Minibinder substitutions against a DUF2846 domain-containing protein

The target is a DUF2846 domain-containing protein from Alphaproteobacteria bacterium.

Target sequence: MNKNKISAAACRLRGIAQGVLLVAMAGCAQQPVTAAVSIPPIPAGEARIWFYRDYEPYAGKGLPAIAANGGYVGAAELGGAFYRDVPPGHYLVTVQTVGIDTNQTANFDLAPGREAYVKIVSLPSWDTGGDRNEWERPTFYAWLIPNQVAQADVAHLSFYGGS

Starting minibinder, 71 residues: MTPDQRFALRQMTPEQRRRFRRLLREAERQGQMPIVEAFLRAFRGQVEQGEDPGPIVFNLLFEIEEYLARQ

Predicted starting complex, target first:
């Protein structure tokens, strides 16, 4: 009993040290980075939209909802990426806004087999007039990013799944 | 000057045009003009689909500058 308790305690101590490392690593990496995930090909006859939110100097604290053509597709996790496989067509991507935020939607067409990358950013008001308080209210924007640029950024972001 | 560059310049203030021309020179020095053209093509597509160019020009210049600085 004492030997088993001591062995269990020593195992717990080694496990706590490794477990603290493992828990810290698991806590910090609850989702794998996108580069480590096997992404299936786009289904035949469909298109793909990636949504991502990179780390930014002025990243807002919120978790804004993202919609495509009015349908909820997910939330913009800071440092995260996900995708949805969708029919080809025209897409209006919007992000949850506060107050009078307008004009920062992403509109684009997707042909079969094509994909688009929509970055969610939180920037200070682009027309601040120097008022620091207006700068501190984040405005969330949906921004269409060229694929090769977005792919490089998404590769090191946490992967939150695909449809 | 490419058509997408001319399109973007028309949406800019004189100060933004000076900043953009500096960014073009830096992109040319780095050999990154194809990437800048991809940004400009995406920008043009959004404006032509009805997005307000004012905020988009601001974001365009910011994204190009950040990309070139990371190289």
């Amino acid at each position: 009993m004492n030997k088993n308790k001591i062995s269990a305690a020593a195992c717990r101590l080694r496990g706590i040290a490794q477990g603290v490392l493992l828990v810290a690593m698991a806590g910090c990496a609850q989702q794998p980075v996108t580069a480590a995930v096997s992404i299936p090909p786009i289904p035949a006859g469909e298109a793909r939209i990636w949504f991502y939110r990179d780390y930014e100097p002025y990243a807002g604290k919120g978790l804004p909802a993202i919609a495509a053509n009015g349908g909820y597709v997910g939330a913009a996790e800071l440092g995260g990426a996900f995708y949805r496989d969708v029919p080809p067509g025209h897409y209006l991507v919007t992000v949850q806004t506060v107050g009078i935020d307008t004009n920062q939607t992403a509109n684009f067409d997707l042909a079969p087999g094509r994909e688009a990358y929509v970055k969610i950013v939180s920037l200070p008001s682009w027309d601040t007039g120097g008022d620091r308080n207006e700068w501190e209210r984040p405005t969330f924007y949906a921004w269409l990013i060229p694929n090769q640029v977005a792919q490089a950024d998404v590769a090191h972001l946490s992967f939150y799944g695909g449809s | 000057m490419t058509p997408d560059q001319r399109f973007a310049l028309r949406q800019m203030t004189p100060e933004q045009r000076r900043r953009f021309r500096r960014l073009l020179r830096e992109a040319e020095r780095q050999g990154q003009m194809p990437i800048v053209e991809a940004f400009l093509r995406a920008f043009r597509g959004q404006v032509e689909q009805g997005e307000d160019p004012g905020p988009i020009v601001f974001n365009l210049l910011f994204e190009i500058e950040e990309y070139l600085a990371r190289q």

All structures and binding effects described here are computational predictions, and none has been measured.

The first candidate carries Q49E, in helix 3 of the binder. Its parent, meaning the best design so far, is the starting sequence, which has no reliable placement on the target, so Gln49 has no known partners. Basically, Q49E pushes predicted binding downward. The variant cannot be placed either, leaving the cost of swapping an amide for a carboxylate unexplained. Only improvements are carried forward, so the parent stays.

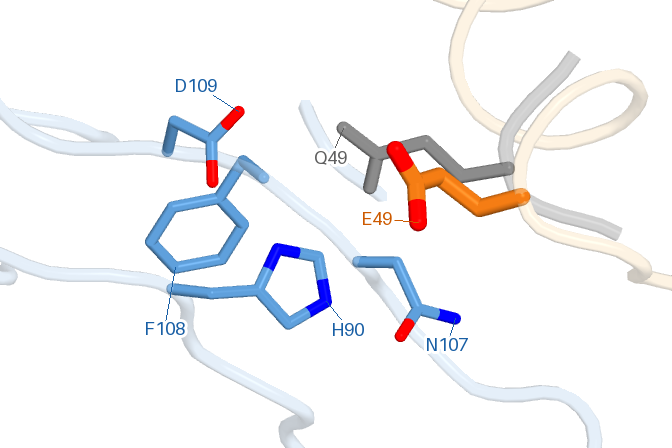
Q49E is shown with the old side chain in gray, the new one in orange, and target residues His90, Asn107, Phe108 and Asp109 in blue. Here and below, any dashes link polar atoms that lie close in one sampled model; the discussion ignores those that don't recur across predictions.

Q49N shortens the same glutamine by one carbon while keeping its neutral amide. The substitution has essentially no effect on predicted binding and is not kept. The binder still has no settled position, though the comparison with Q49E hints that this site tolerates a shorter side chain more readily than a negative charge.

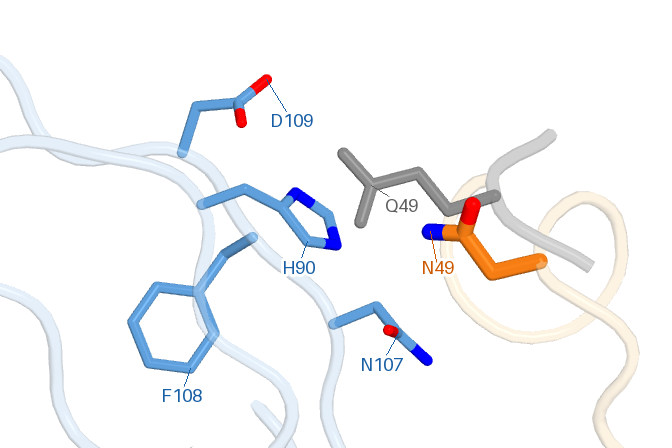
Q49N is shown with target residues His90, Asn107, Phe108 and Asp109.

Q46M replaces another helix 3 glutamine, also without assignable contacts, with a flexible, nonpolar methionine. If we introduce Q46M, what we see is looser predicted binding. No dependable arrangement of the two proteins emerges to show why.

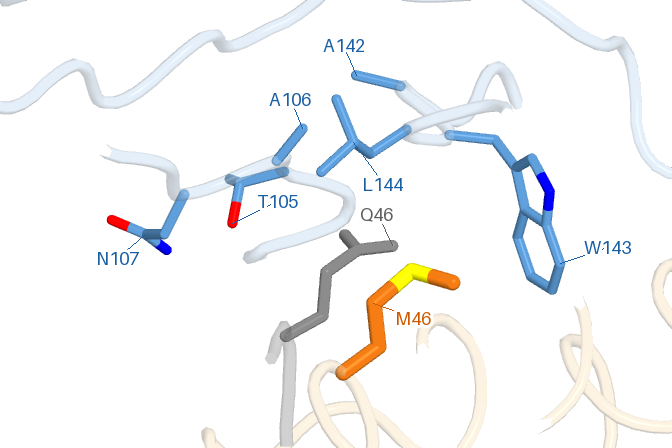
Q46M appears beside target residues including Thr105, Asn107, Trp143 and Leu144.

E51A removes an acidic side chain, whose partners are undefined, from the binder loop between helices 3 and 4. The computed verdict on this variant is an equivalent binder, and the parent stays. Ala51 makes no lasting contact with the target, which suggests that a lone methyl group has little to offer from this loop.

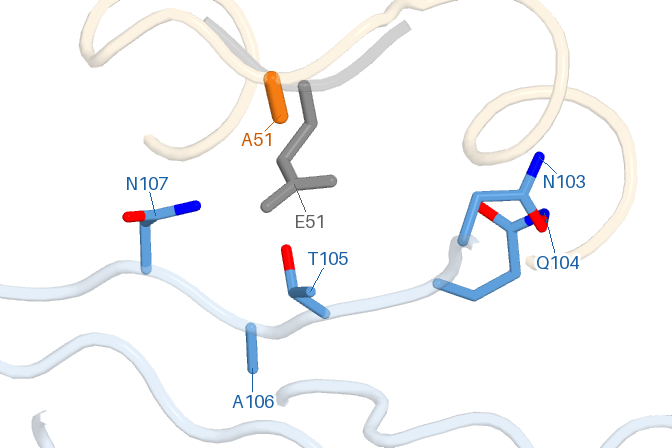
E51A is drawn with the target stretch from Asn103 to Asn107.

Q46Y puts a large aromatic ring in place of binder Gln46, still without a known partner. Basically, Q46Y moves modelled binding downward. The docking remains uncertain, so the loss cannot be traced to any contact made by the tyrosine.

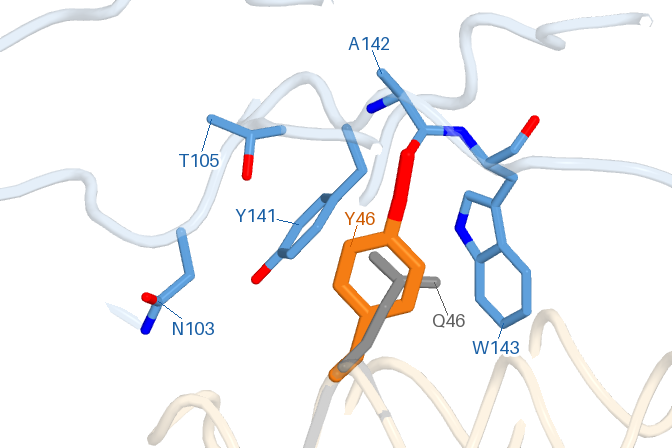
Q46Y is shown near target Asn103, Thr105, Tyr141 and Trp143, with the old binder laid onto the new pose.

A38V enlarges a small helix 3 residue whose contacts in the parent are unresolved. The substitution weakens predicted binding, and the complex stays poorly defined. Valine branches close to the backbone and generally suits helices less well than alanine, which may contribute.

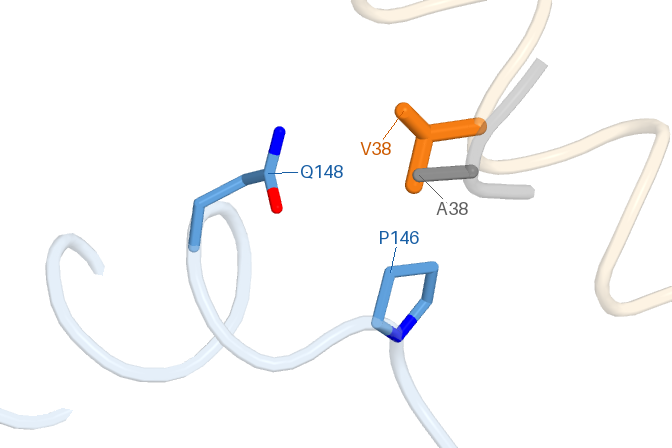
A38V appears with target residues Pro146 and Gln148.

F39K exchanges the neighboring phenylalanine, likewise without defined contacts, for a positively charged lysine. With F39K introduced, we expect looser binding. Lys39 cannot be located against the target, but losing a broad nonpolar ring could plausibly cost packing, either within the binder or at an interface.

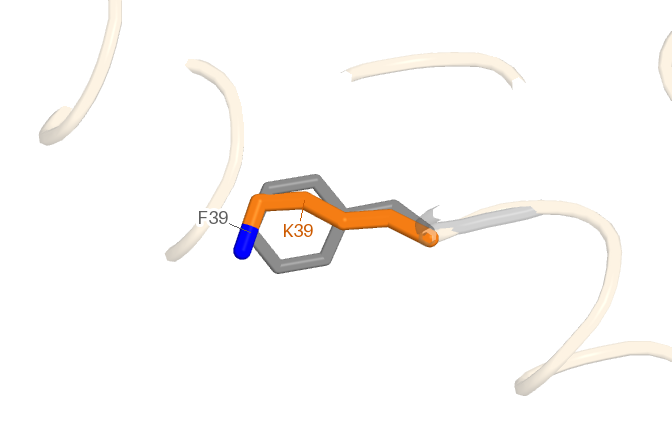
F39K is shown with the old binder laid onto the new pose and no target residue near enough to draw.

E63I turns a helix 4 glutamate with no established partner into a branched, nonpolar isoleucine. The predicted verdict is an impaired binder. Its position on the target is still unclear, so the contacts cannot tell us whether the lost charge or the new shape matters.

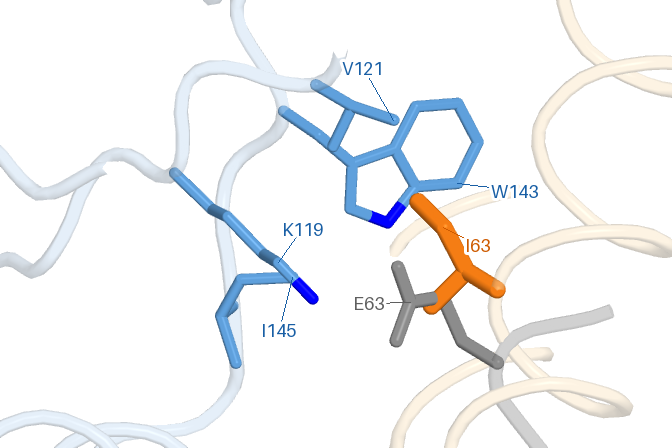
E63I is drawn with target residues Lys119, Val121, Trp143 and Ile145.

The next candidate combines Q46W in helix 3 with N59M in helix 4, replacing two amides of unknown contacts with larger, more hydrophobic groups. Basically, the pair pushes predicted binding downward. Neither new residue has a trustworthy placement, and their effects cannot be separated, although the result resembles those of the other bulky replacements for Gln46.

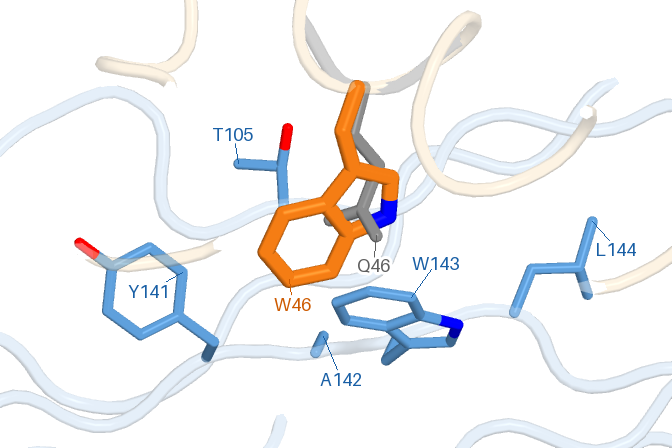
Q46W is shown near target Thr105, Tyr141, Trp143 and Leu144, with the old binder laid onto the new pose.

P55E and E63D together alter helix 4, exchanging a proline for glutamate and shortening an existing glutamate. Neither original residue has assignable contacts. The combination weakens modelled binding. The binder again fails to settle on the target, and the loss could come from either substitution or both.

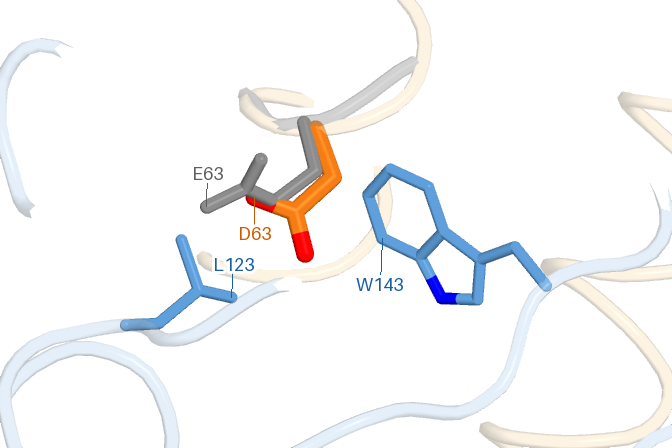
E63D is shown near target Leu123 and Trp143, with the old binder laid onto the new pose.

N59F puts an aromatic ring on helix 4 in place of an asparagine with no known partner. If we introduce N59F, predicted binding holds about steady, and the parent is retained. Phe59 does lie against target Val121, Leu123, Tyr141 and Trp143, a largely nonpolar patch on the strands. The chemistry looks compatible, but covering this patch from position 59 is apparently not enough for a gain.

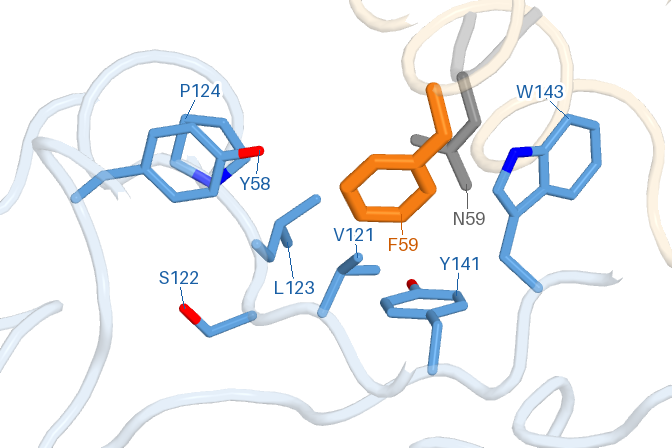
N59F appears among target residues including Val121, Leu123, Tyr141 and Trp143.

F39Y adds a hydroxyl to a helix 3 ring, while E51I in the same candidate makes the loop more hydrophobic. The contacts of both old residues are undetermined. The computed verdict on the double variant is an impaired binder. With no reliable geometry and neither change tested alone, the cause stays open.

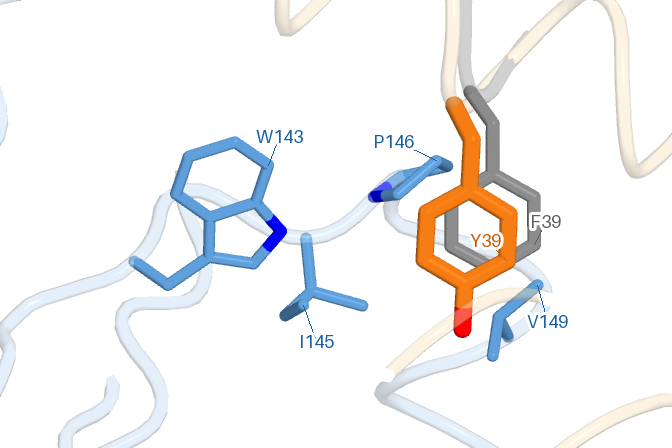
F39Y is drawn with target residues Trp143, Ile145, Pro146 and Val149.

L60N replaces a helix 4 leucine, with no defined target contacts, by a small polar asparagine. Basically, L60N sends predicted binding downward. The interface remains unresolved. Asparagine is a poorer helix former and offers less nonpolar surface, so the binder's own fold may suffer.

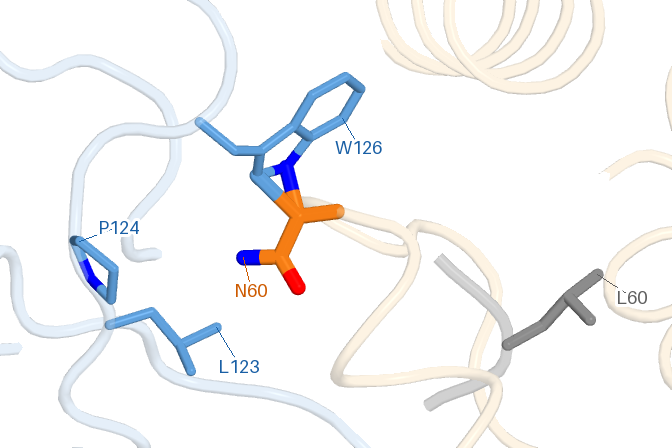
L60N is shown near target Leu123, Pro124 and Trp126, with the old binder laid onto the new pose.

P55H substitutes histidine for the proline near the start of helix 4, which has no identifiable partner. P55H improves predicted binding, and this candidate becomes the parent. The binder now takes a defined position, with His55 resting against target Trp126. Contact between the two flat rings may help locate the helix. Removing proline could also matter, although the earlier P55E and E63D pair shows that its removal does not guarantee a gain.

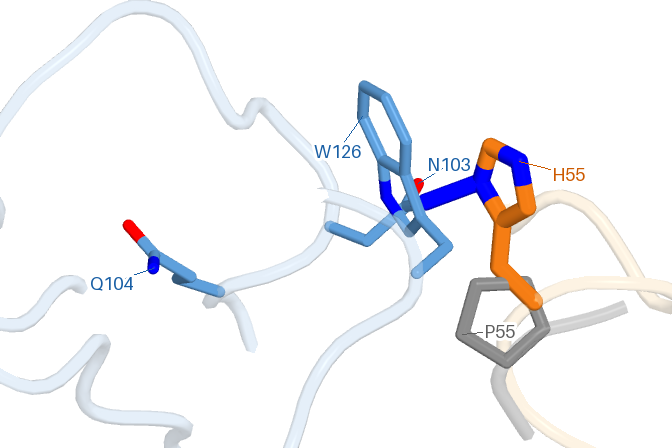
P55H appears with target residues Asn103, Gln104 and Trp126.

E51D shortens the binder's loop glutamate, which in the new parent hydrogen bonds to target Thr105 and Asn107. If we introduce E51D, what we see is looser predicted binding, so Glu51 stays. The variant loses its defined placement. Since the charge is unchanged, reach is the likely issue: aspartate may fall short of those polar partners. E51A may have been tolerated because its parent had no settled interface to lose.

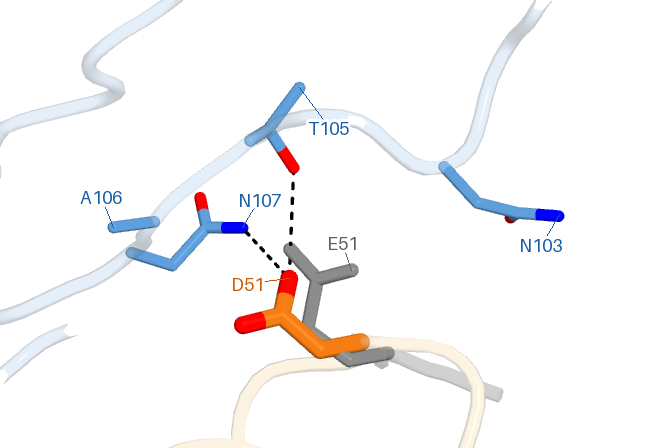
E51D is drawn with target residues Asn103, Thr105, Ala106 and Asn107.

I56Q puts a polar glutamine on helix 4, where Ile56 sits against target Trp143. The predicted verdict is a greatly improved binder, which becomes the parent. Gln56 only grazes target Thr105, so its own contacts do not explain the gain. Elsewhere, binder Glu51 now packs against target Asn107, and binder Phe58 meets target Trp143. Removing the branched isoleucine may let the binder shift and present an aromatic ring to the tryptophan.

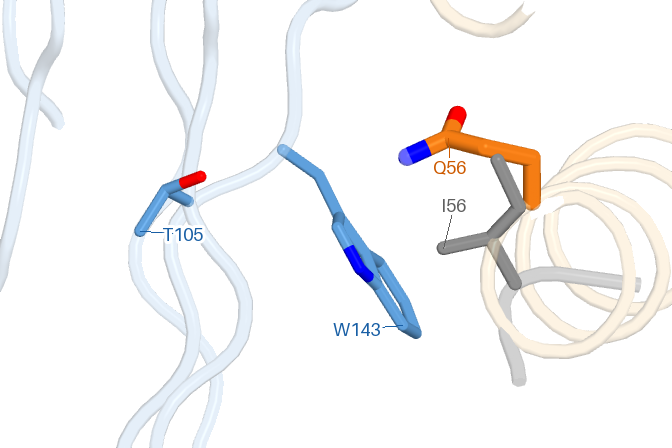
I56Q is shown with target residues Thr105 and Trp143.

F62Y adds a hydroxyl to a helix 4 phenylalanine that only brushes target Trp143. Basically, F62Y pushes predicted binding upward, and it is carried forward. Tyr62 makes fuller contact with that tryptophan. No hydrogen bond to the target is seen for the hydroxyl, so the benefit probably comes from a better seated ring, perhaps with its polar tip toward water.

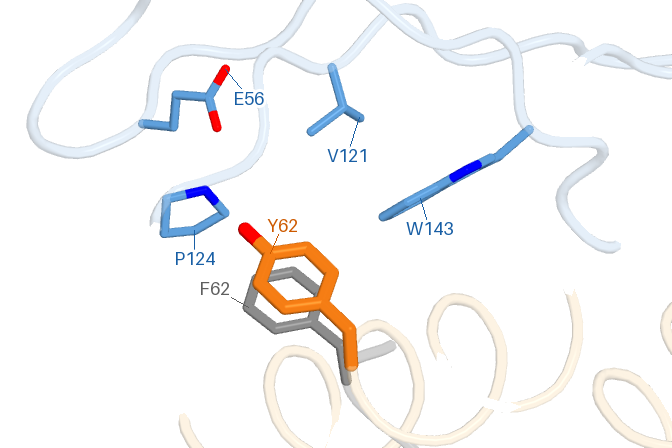
F62Y appears with target residues Glu56, Val121, Pro124 and Trp143.

I35H and Q49R change opposite ends of helix 3. In the parent, Ile35 lies against target Gln148 and Val149, while Gln49 touches target Asn107 and hydrogen bonds to target Asp109. The pair sharply weakens predicted binding and is dropped. The binder can no longer be placed reliably. Histidine may be too polar for the valine contact, or arginine too long for the glutamine's site despite the nearby acid, but neither substitution is tested alone.

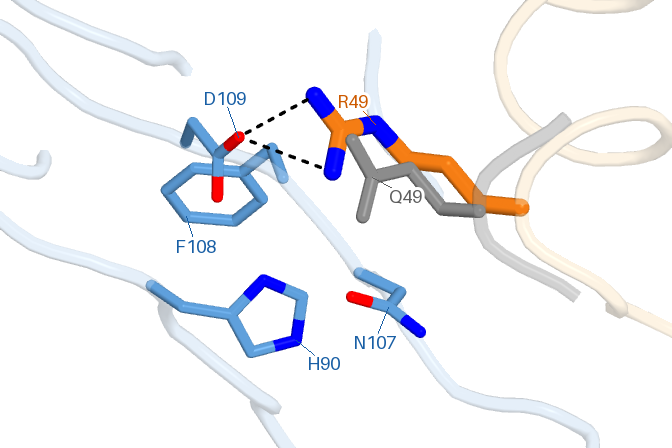
Q49R is drawn with target residues His90, Asn107, Phe108 and Asp109.

E51Q neutralizes the loop glutamate, and N59S alongside it shortens a helix 4 side chain. In the parent, Glu51 hydrogen bonds to target Thr105 and touches both it and Asn107, while binder Asn59 packs against and hydrogen bonds to target Trp143. If we introduce both, we see tighter predicted binding, and both are kept. Gln51 retains the bond and packing with Thr105 but leaves Asn107, and Ser59 touches Trp143 without a hydrogen bond. Binder His55 gives up target Gln104, gains contact with target Tyr141 and Trp143, and hydrogen bonds to the latter. The smaller serine may make room for the histidine, though the gain cannot be assigned to either substitution alone.

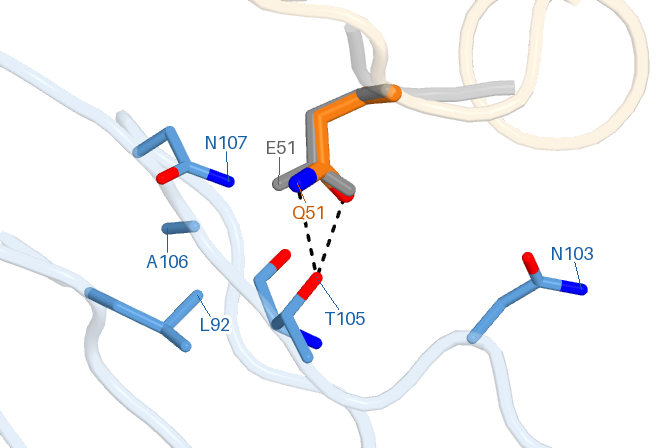
E51Q appears with target residues Leu92, Asn103, Thr105, Ala106 and Asn107.

This candidate is the best design overall, carrying E51Q, P55H, I56Q, N59S and F62Y. It is predicted to bind far better than the starting design, through a confidently modelled interface.

Final sequence: MTPDQRFALRQMTPEQRRRFRRLLREAERQGQMPIVEAFLRAFRGQVEQGQDPGHQVFSLLYEIEEYLARQ

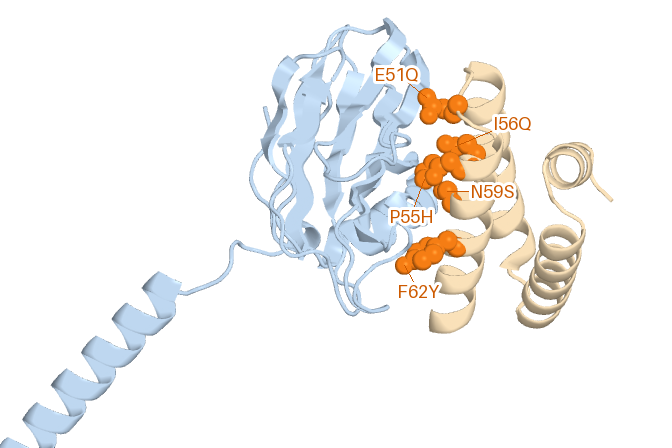
The whole final complex is shown with the target in pale blue, the binder in pale orange, and side chains that differ from the start as orange spheres.

The predictions favor a binder that gathers rings around target Trp143. On helix 4, His55, Phe58 and Tyr62 all meet it, along with the small Ser59. His55 also touches target Tyr141 and hydrogen bonds to Trp143 and the backbone of target Asn103, while Phe58 extends to target Leu123 and Trp126. Glutamine is strongly preferred to isoleucine at binder position 56, apparently for the contacts it allows other residues to make. Farther along the helix, complementary charges pair binder Glu63 with target Lys119 and binder Arg70 with target Asp153.

The target surface around Pro146 and Val149 takes mostly nonpolar side chains, supplied by binder Ile35, Ala38, Phe39, Ala42 and Tyr67. The polar target strand takes long hydrogen-bonding ones: binder Gln46, Gln49 and Gln51 reach the backbone of Asn107, Asp109 and Thr105, respectively.

The predictions argue against aspartate at binder position 51 and against combining His35 with Arg49. With less structural support, since they come from the unplaced starting design, they also disfavor bulky hydrophobic residues at 46, valine at 38, lysine at 39, glutamate at 49, asparagine at 60 and isoleucine at 63. Overall, they favor well seated rings at the target's tryptophan and polar side chains with enough reach along its strand over simply adding hydrophobic bulk.